Designing a nanobody against a ParE-like toxin

The target, a bacterial ParE-like toxin domain-containing protein (possibly one domain of it): MHLEATQTFIRRYKKLPSDIQDRAKKALELLQSNPGHPSLGHKKMAGQRDIFDLRVSQNYRITYQKIGTTAYLRKIGTHNLLRYP

The starting nanobody: QVQLVESGGGSVQAGGSLRLSCAASGNVSSLKAMGWFRQGPGKEREGVASIDSKSGSTYYTDSVKGRFTISQDNAKNTIYLQMNSLKPEDTAMYFCAGAELVVGNLLNLELYDYWGRGTQVTVSS

Predicted complex (target, then binder):
């Protein structure tokens, strides 16, 4: 799976604590190499345009839109981001 | 964790060629992309060329397409920038950069985690 991201996503990612950045890198690398892996926890969110939630840690999530074989990374942050994915 | 050292800069007349090198050391297995960036007088730093280390895919800013070539030698943990048909507008400090994550536009400087000190390229008319 190919990853695309907005400038805003990249800036937010780079401002996170380094341990959260490391966990995000591992989750994203797994999404690229094995998108079906159950540890990713990704689910299509109801009522959304193919928006998925990807687990980074207990408290941190990434949201992305899947189009074909590409994941368009939207937001990274705490669980509250799921209110506005 | 990763150190990047550029070399090969210098002065050349318009139409000339230069080859830049960037040697990576330290935890080089963490690097998933590498690239060349430049900052000209009075300008912001911009992406020039980048390479995805695994796939070998290359990306170029429009103003250098057909003139510049990025390549990699994985055995030496080194990337190169062959610069042909140089123009005065190519005058800049050239920086090597490395990223641990391949995402989005690999010419986006904000993606990059590690930076060299730069090497000066000066193209006279």

The site combines a helical surface of the target, including Q7, Y13, K14, K25 and L28, with the strand from H2 to E4. The nanobody meets it through CDR3. Binder L101 rests on target Y13 and L28, while binder V103 and G104 lie along the strand. Binder E100, E110 and D113 form salt bridges with target K25, R11 and K14, respectively.

Every structure and binding outcome here comes from computation, with nothing measured. Numbering is sequential along each chain and follows no antibody scheme. Each round edits the parent, the best nanobody so far.

1. What does A99L do in CDR3? Prediction: The variant is expected to bind more tightly and becomes the parent. Neither alanine nor leucine steadily touches the target, so the contacts do not explain the gain.

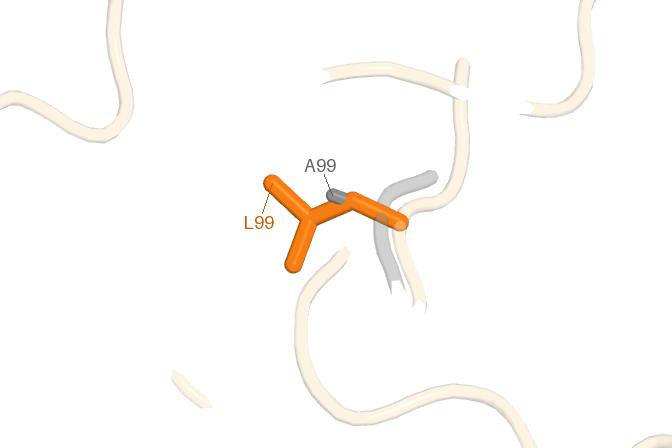
A99L, with no target residue near enough to draw; close-ups show old side chains gray, new ones orange and target residues blue. The close-ups each come from a single predicted structure, whose polar contacts are dashed; only those that persist from model to model count as bonds in the text.

2. What follows from D113Y? Prediction: Modelled binding is greatly reduced, and the edit is dropped. Tyrosine cannot keep the aspartate's salt bridge to target K14, which may be why the nanobody has no reliable placement.

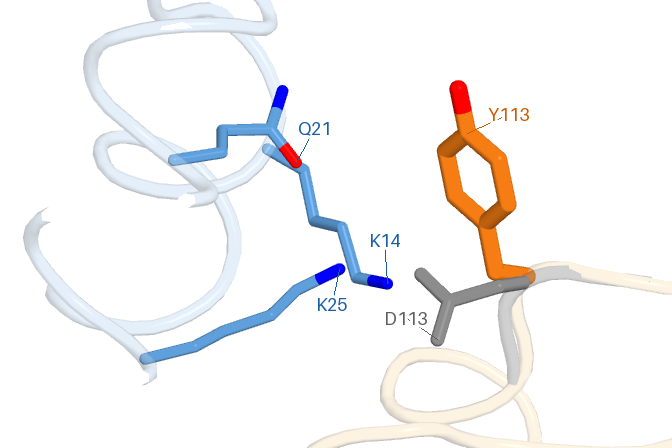
D113Y laid onto the parent's pose, with target K14, Q21 and K25.

3. How do L101F and Y112N fare together? Prediction: The variant is far less likely to bind, by the model, so the parent stays. Binder L101 nestles against target Y13, K25 and L28, whereas Y112 only grazes target K14. A phenyl ring may crowd the leucine's site, but the new pose is uncertain and neither edit is isolated.

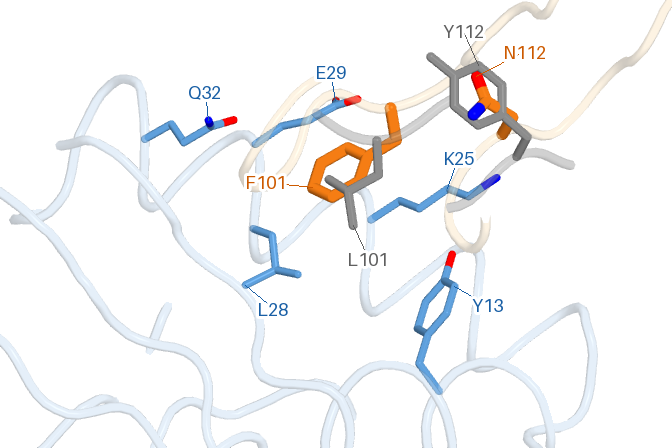
L101F and Y112N, with target Y13, K25, L28, E29 and Q32.

4. What if D113E lengthens the acidic side chain? Prediction: The edit is expected to reduce affinity and is not kept. The salt bridge moves from target K14 to K25, and binder L111 loses its backbone hydrogen bond to K14. Reach seems to matter here as well as charge.

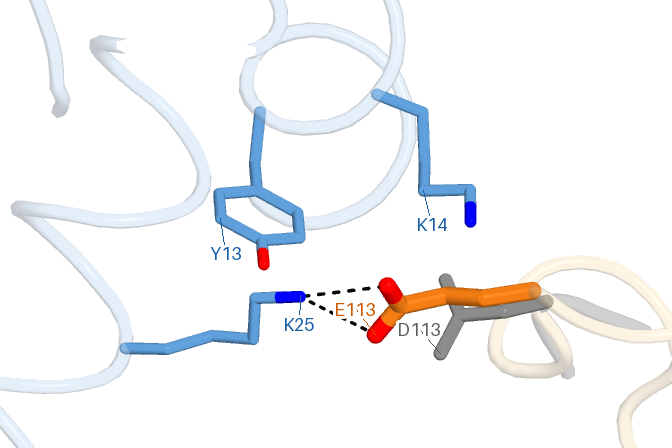
D113E, with target Y13, K14 and K25.

5. What happens with L106Y and N108D? Prediction: The pair strongly destabilizes the modelled complex and is discarded. Binder L106 has no lasting target contact in the parent, while N108 hydrogen-bonds to target Q7. No dependable pose emerges to show what their replacements do.

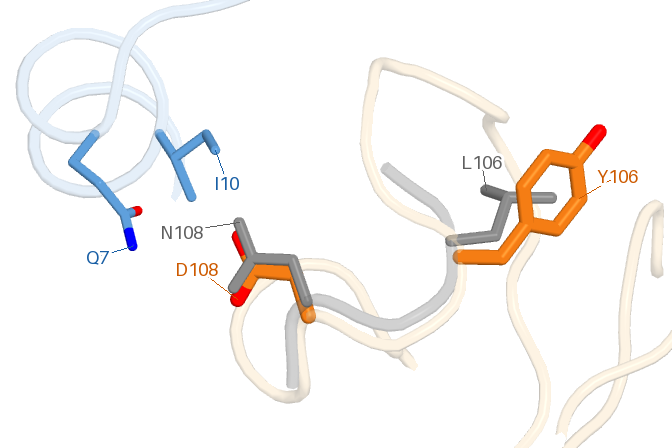
L106Y and N108D, with target Q7 and I10.

6. And N108D alone? Prediction: Computed binding is weaker, again with an uncertain pose, and the parent stands. Aspartate adds a charge and lacks asparagine's hydrogen-bond donor, which may spoil the pairing with target Q7. The larger loss in round 5 suggests that L106Y adds a cost there.

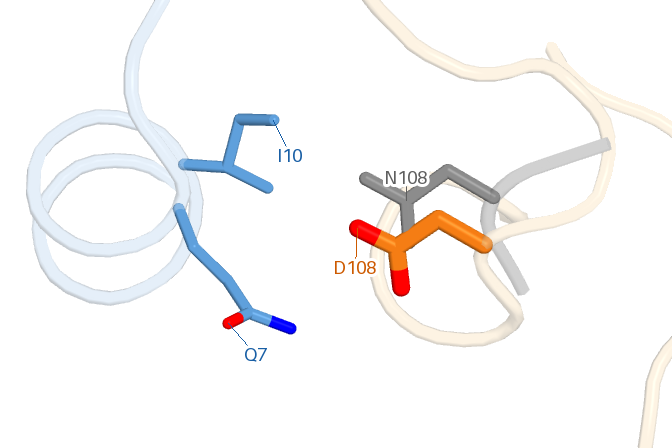
N108D, with target Q7 and I10.

7. What does one more carbon do in V103I? Prediction: Computed binding is essentially unchanged, so valine stays. Valine lies against target L3, E4 and A5; isoleucine touches L3, A5 and F9 and adds a backbone hydrogen bond with A5. Backbone hydrogen bonds from binder V102 to target Q32 and binder G104 to target L3 disappear, perhaps cancelling the gain.

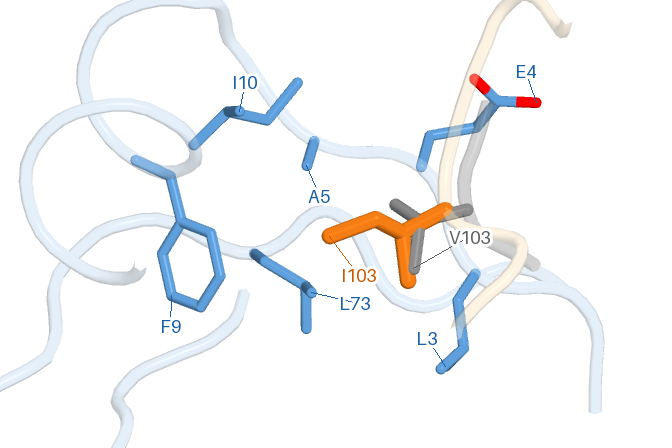
V103I, with target L3, E4, A5, F9, I10 and L73.

8. How does the complex respond to L101M with L111I? Prediction: Much weaker binding is expected, and neither edit is kept. In the parent, L101 sits among target Y13, K25 and L28, while binder L111 touches target I10 and hydrogen-bonds to K14 through its backbone. Both replacements are hydrophobic, so shape may be the problem, but without a trustworthy pose or single edits the cause stays open.

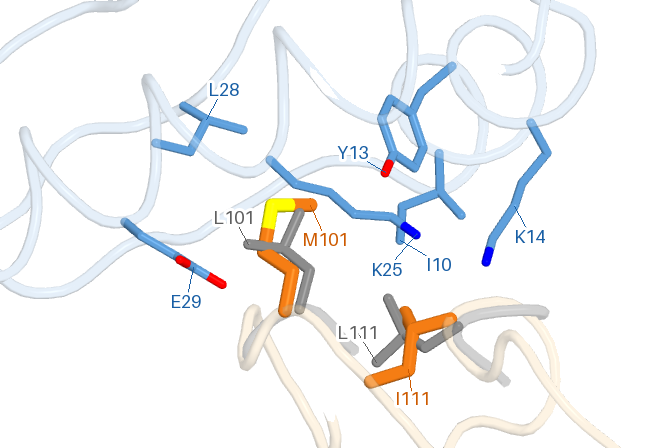
L101M and L111I, with target I10, Y13, K14, K25, L28 and E29.

9. What comes of L99A with L109P? Prediction: Modelled binding is reduced, and the parent remains. Neither position holds a target contact before or after, although binder V103 loses its packing against target A5. Undoing round 1 may account for the loss, leaving the proline's part unclear.

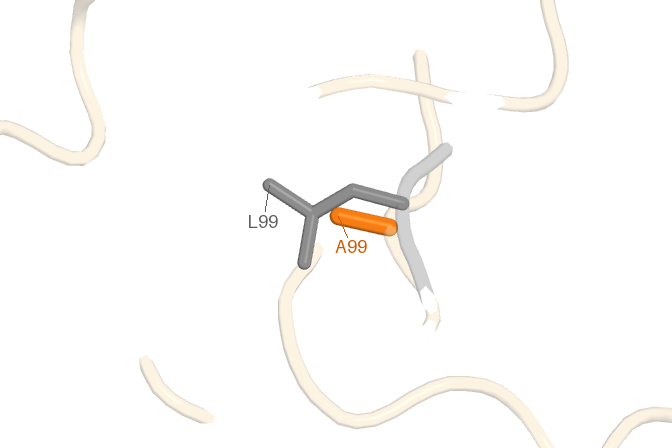
L99A, with no target residue close enough to show.

10. What if V102P accompanies D113Y? Prediction: Together they are expected to enhance affinity, and both enter the parent. Proline keeps the backbone hydrogen bond to target Q32 and adds packing on L28 and E29. Tyrosine trades the salt bridge for packing on target I10 and K14. The pose shifts: binder E100 leaves target K25 and the like charge of D22, forming a salt bridge with K14 and a hydrogen bond with Y13. The backbone of binder S30 now bonds to target K25. D113Y alone fares badly in round 2, so proline appears to accommodate it, perhaps by letting E100 take over the salt bridge.

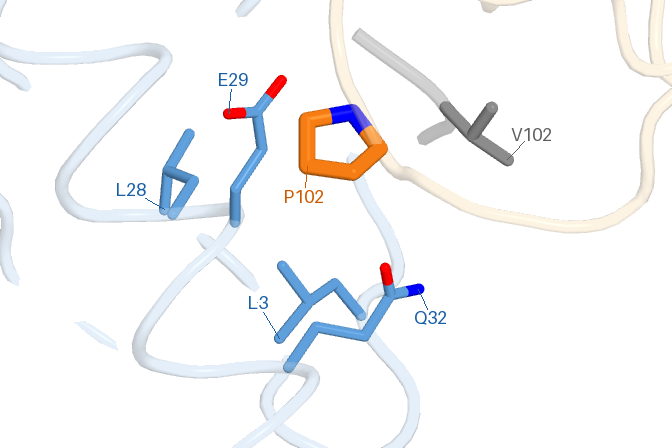
V102P, with target L3, L28, E29 and Q32.

11. What is the effect of L101H? Prediction: Binding becomes far less likely, by the model, and leucine stays. It now contacts target F9, I10, Y13, K25 and L28, a largely nonpolar pocket. Histidine's polar ring probably suits this poorly, though the variant cannot be placed reliably.

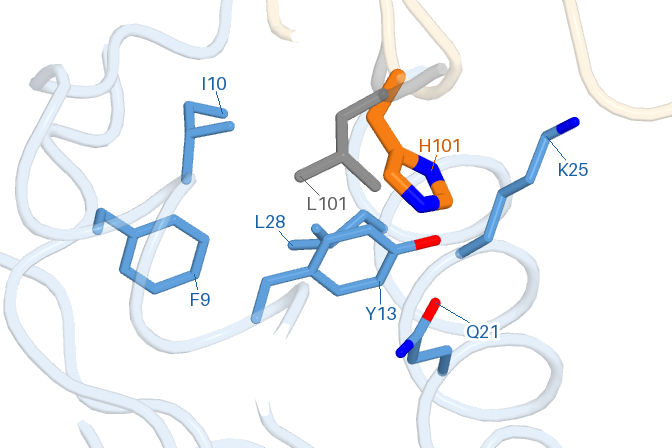
L101H laid onto the parent's pose, with target F9, I10, Y13, Q21, K25 and L28.

12. What does G104F do beside the target strand? Prediction: The edit destabilizes the computed complex and is set aside. Phenylalanine keeps the backbone pairing with target L3 and adds packing on H2, while binder L111 gains target I10. However, binder L101 loses target I10, K25 and L28, suggesting that fitting the ring disturbs the pocket.

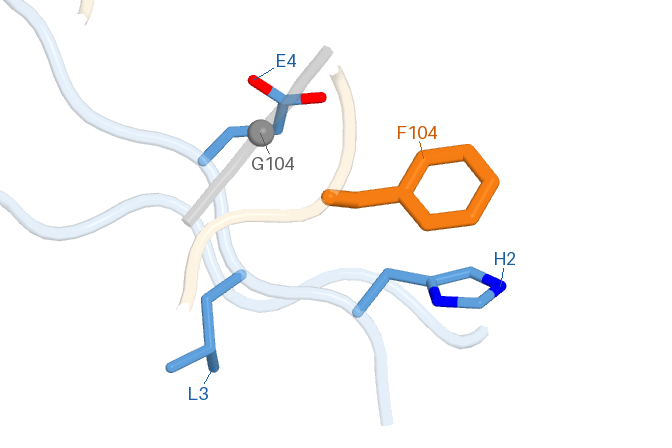
G104F, with target H2, L3 and E4.

13. How does K32F in CDR1 fare? Prediction: Tighter binding is expected, and the edit is carried forward. Neither side chain has a persistent target contact. Binder E100 gains packing on target Y13 and binder L101 loses target I10, so the benefit may be indirect.

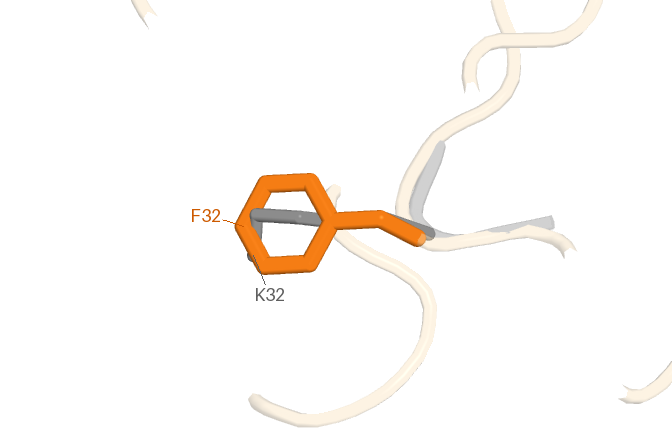
K32F, with no target residue within drawing distance.

14. What about S30A with L101K? Prediction: Computed affinity falls sharply, no credible pose remains, and both edits are dropped. Binder S30 bonds to target K25 through its backbone, which alanine could also do. Lysine brings a charge to the leucine's site among target F9, Y13, K25 and L28, making it the likelier cause, although it is not tested alone.

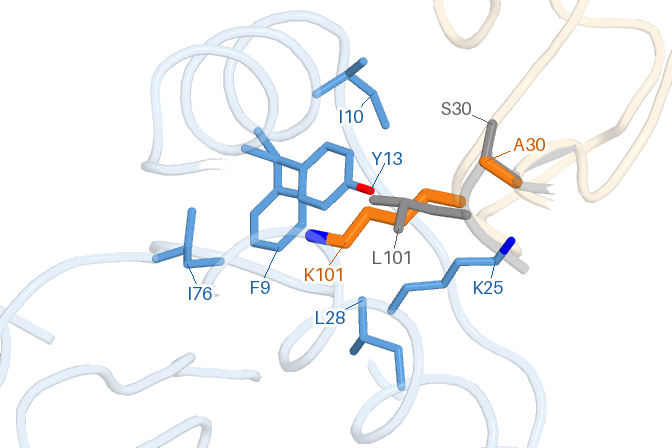
S30A and L101K laid onto the parent's pose, with target F9, I10, Y13, K25, L28 and I76.

15. What results from S29A with G104M? Prediction: Modelled binding is improved, and this variant becomes the parent. Binder position 29 loses its backbone hydrogen bond to target K25 and now only brushes it. Methionine keeps the pairing with target L3 and lies across H2 and E4. Binder N105 gains a hydrogen bond to target E4, and binder L101 regains target I10. A flexible side chain may fit where the rigid ring of round 12 does not, but neither edit can be credited alone.

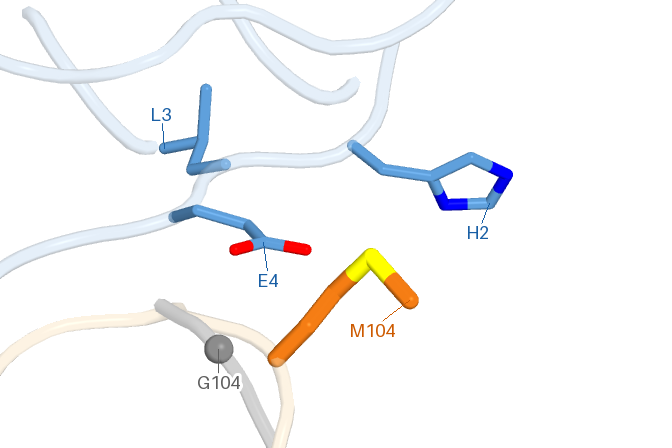
G104M, with target H2, L3 and E4.

16. What happens when F32K restores the lysine? Prediction: The variant is expected to bind much more weakly, so phenylalanine stays. Unlike phenylalanine, lysine engages the target, through a salt bridge with E29. Binder E110 and L111 also gain contacts with target Q7 and I10, respectively. Yet binder E100 returns to target K25, losing its K14 salt bridge and Y13 packing, and binder S30 loses its bond to K25. The lost arrangement seems to be worth more than the new contacts.

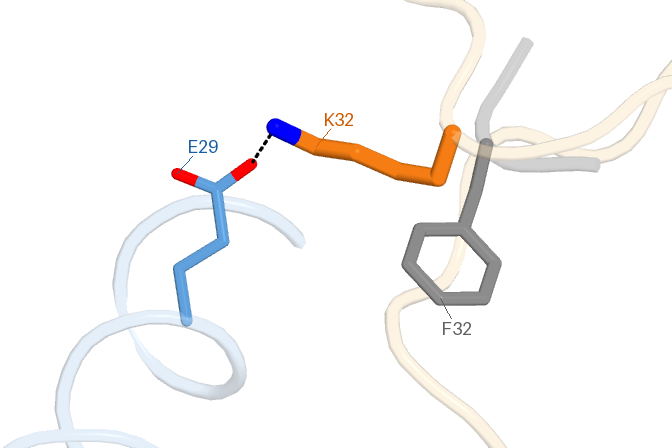
F32K, with target E29.

The best design comes from round 15 and carries S29A, K32F, A99L, V102P, G104M and D113Y. It is predicted to bind far more tightly than the start, with a confidently modelled interface.

Its sequence: QVQLVESGGGSVQAGGSLRLSCAASGNVASLFAMGWFRQGPGKEREGVASIDSKSGSTYYTDSVKGRFTISQDNAKNTIYLQMNSLKPEDTAMYFCAGLELPVMNLLNLELYYYWGRGTQVTVSS

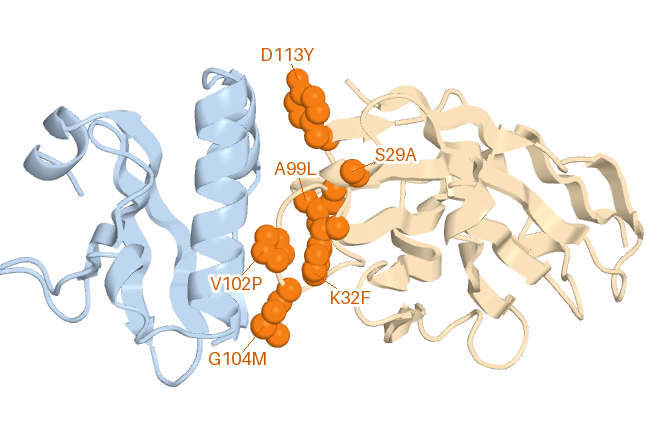
The whole final complex, with the target pale blue, the binder pale orange and side chains that differ from the start as orange spheres.

For this target, the predictions favor a CDR3 that spans the helices and the strand. Binder L101 occupies the pocket formed by target F9, I10, Y13, K25 and L28, and every variant replacing it fares far worse, though only histidine is tried alone. Beside it, they favor an acidic E100 paired with target K14, and P102 together with Y113 for packing on the helices.

Along the strand, the predictions favor valine or isoleucine at binder position 103 and backbone pairing from 104 to target L3, with flexible methionine there, tested alongside A29. Away from direct contact, they prefer hydrophobic L99 and F32. They disfavor lysine at binder position 32, phenylalanine at 104, aspartate at 108, and replacing D113 when no other acid takes up target K14.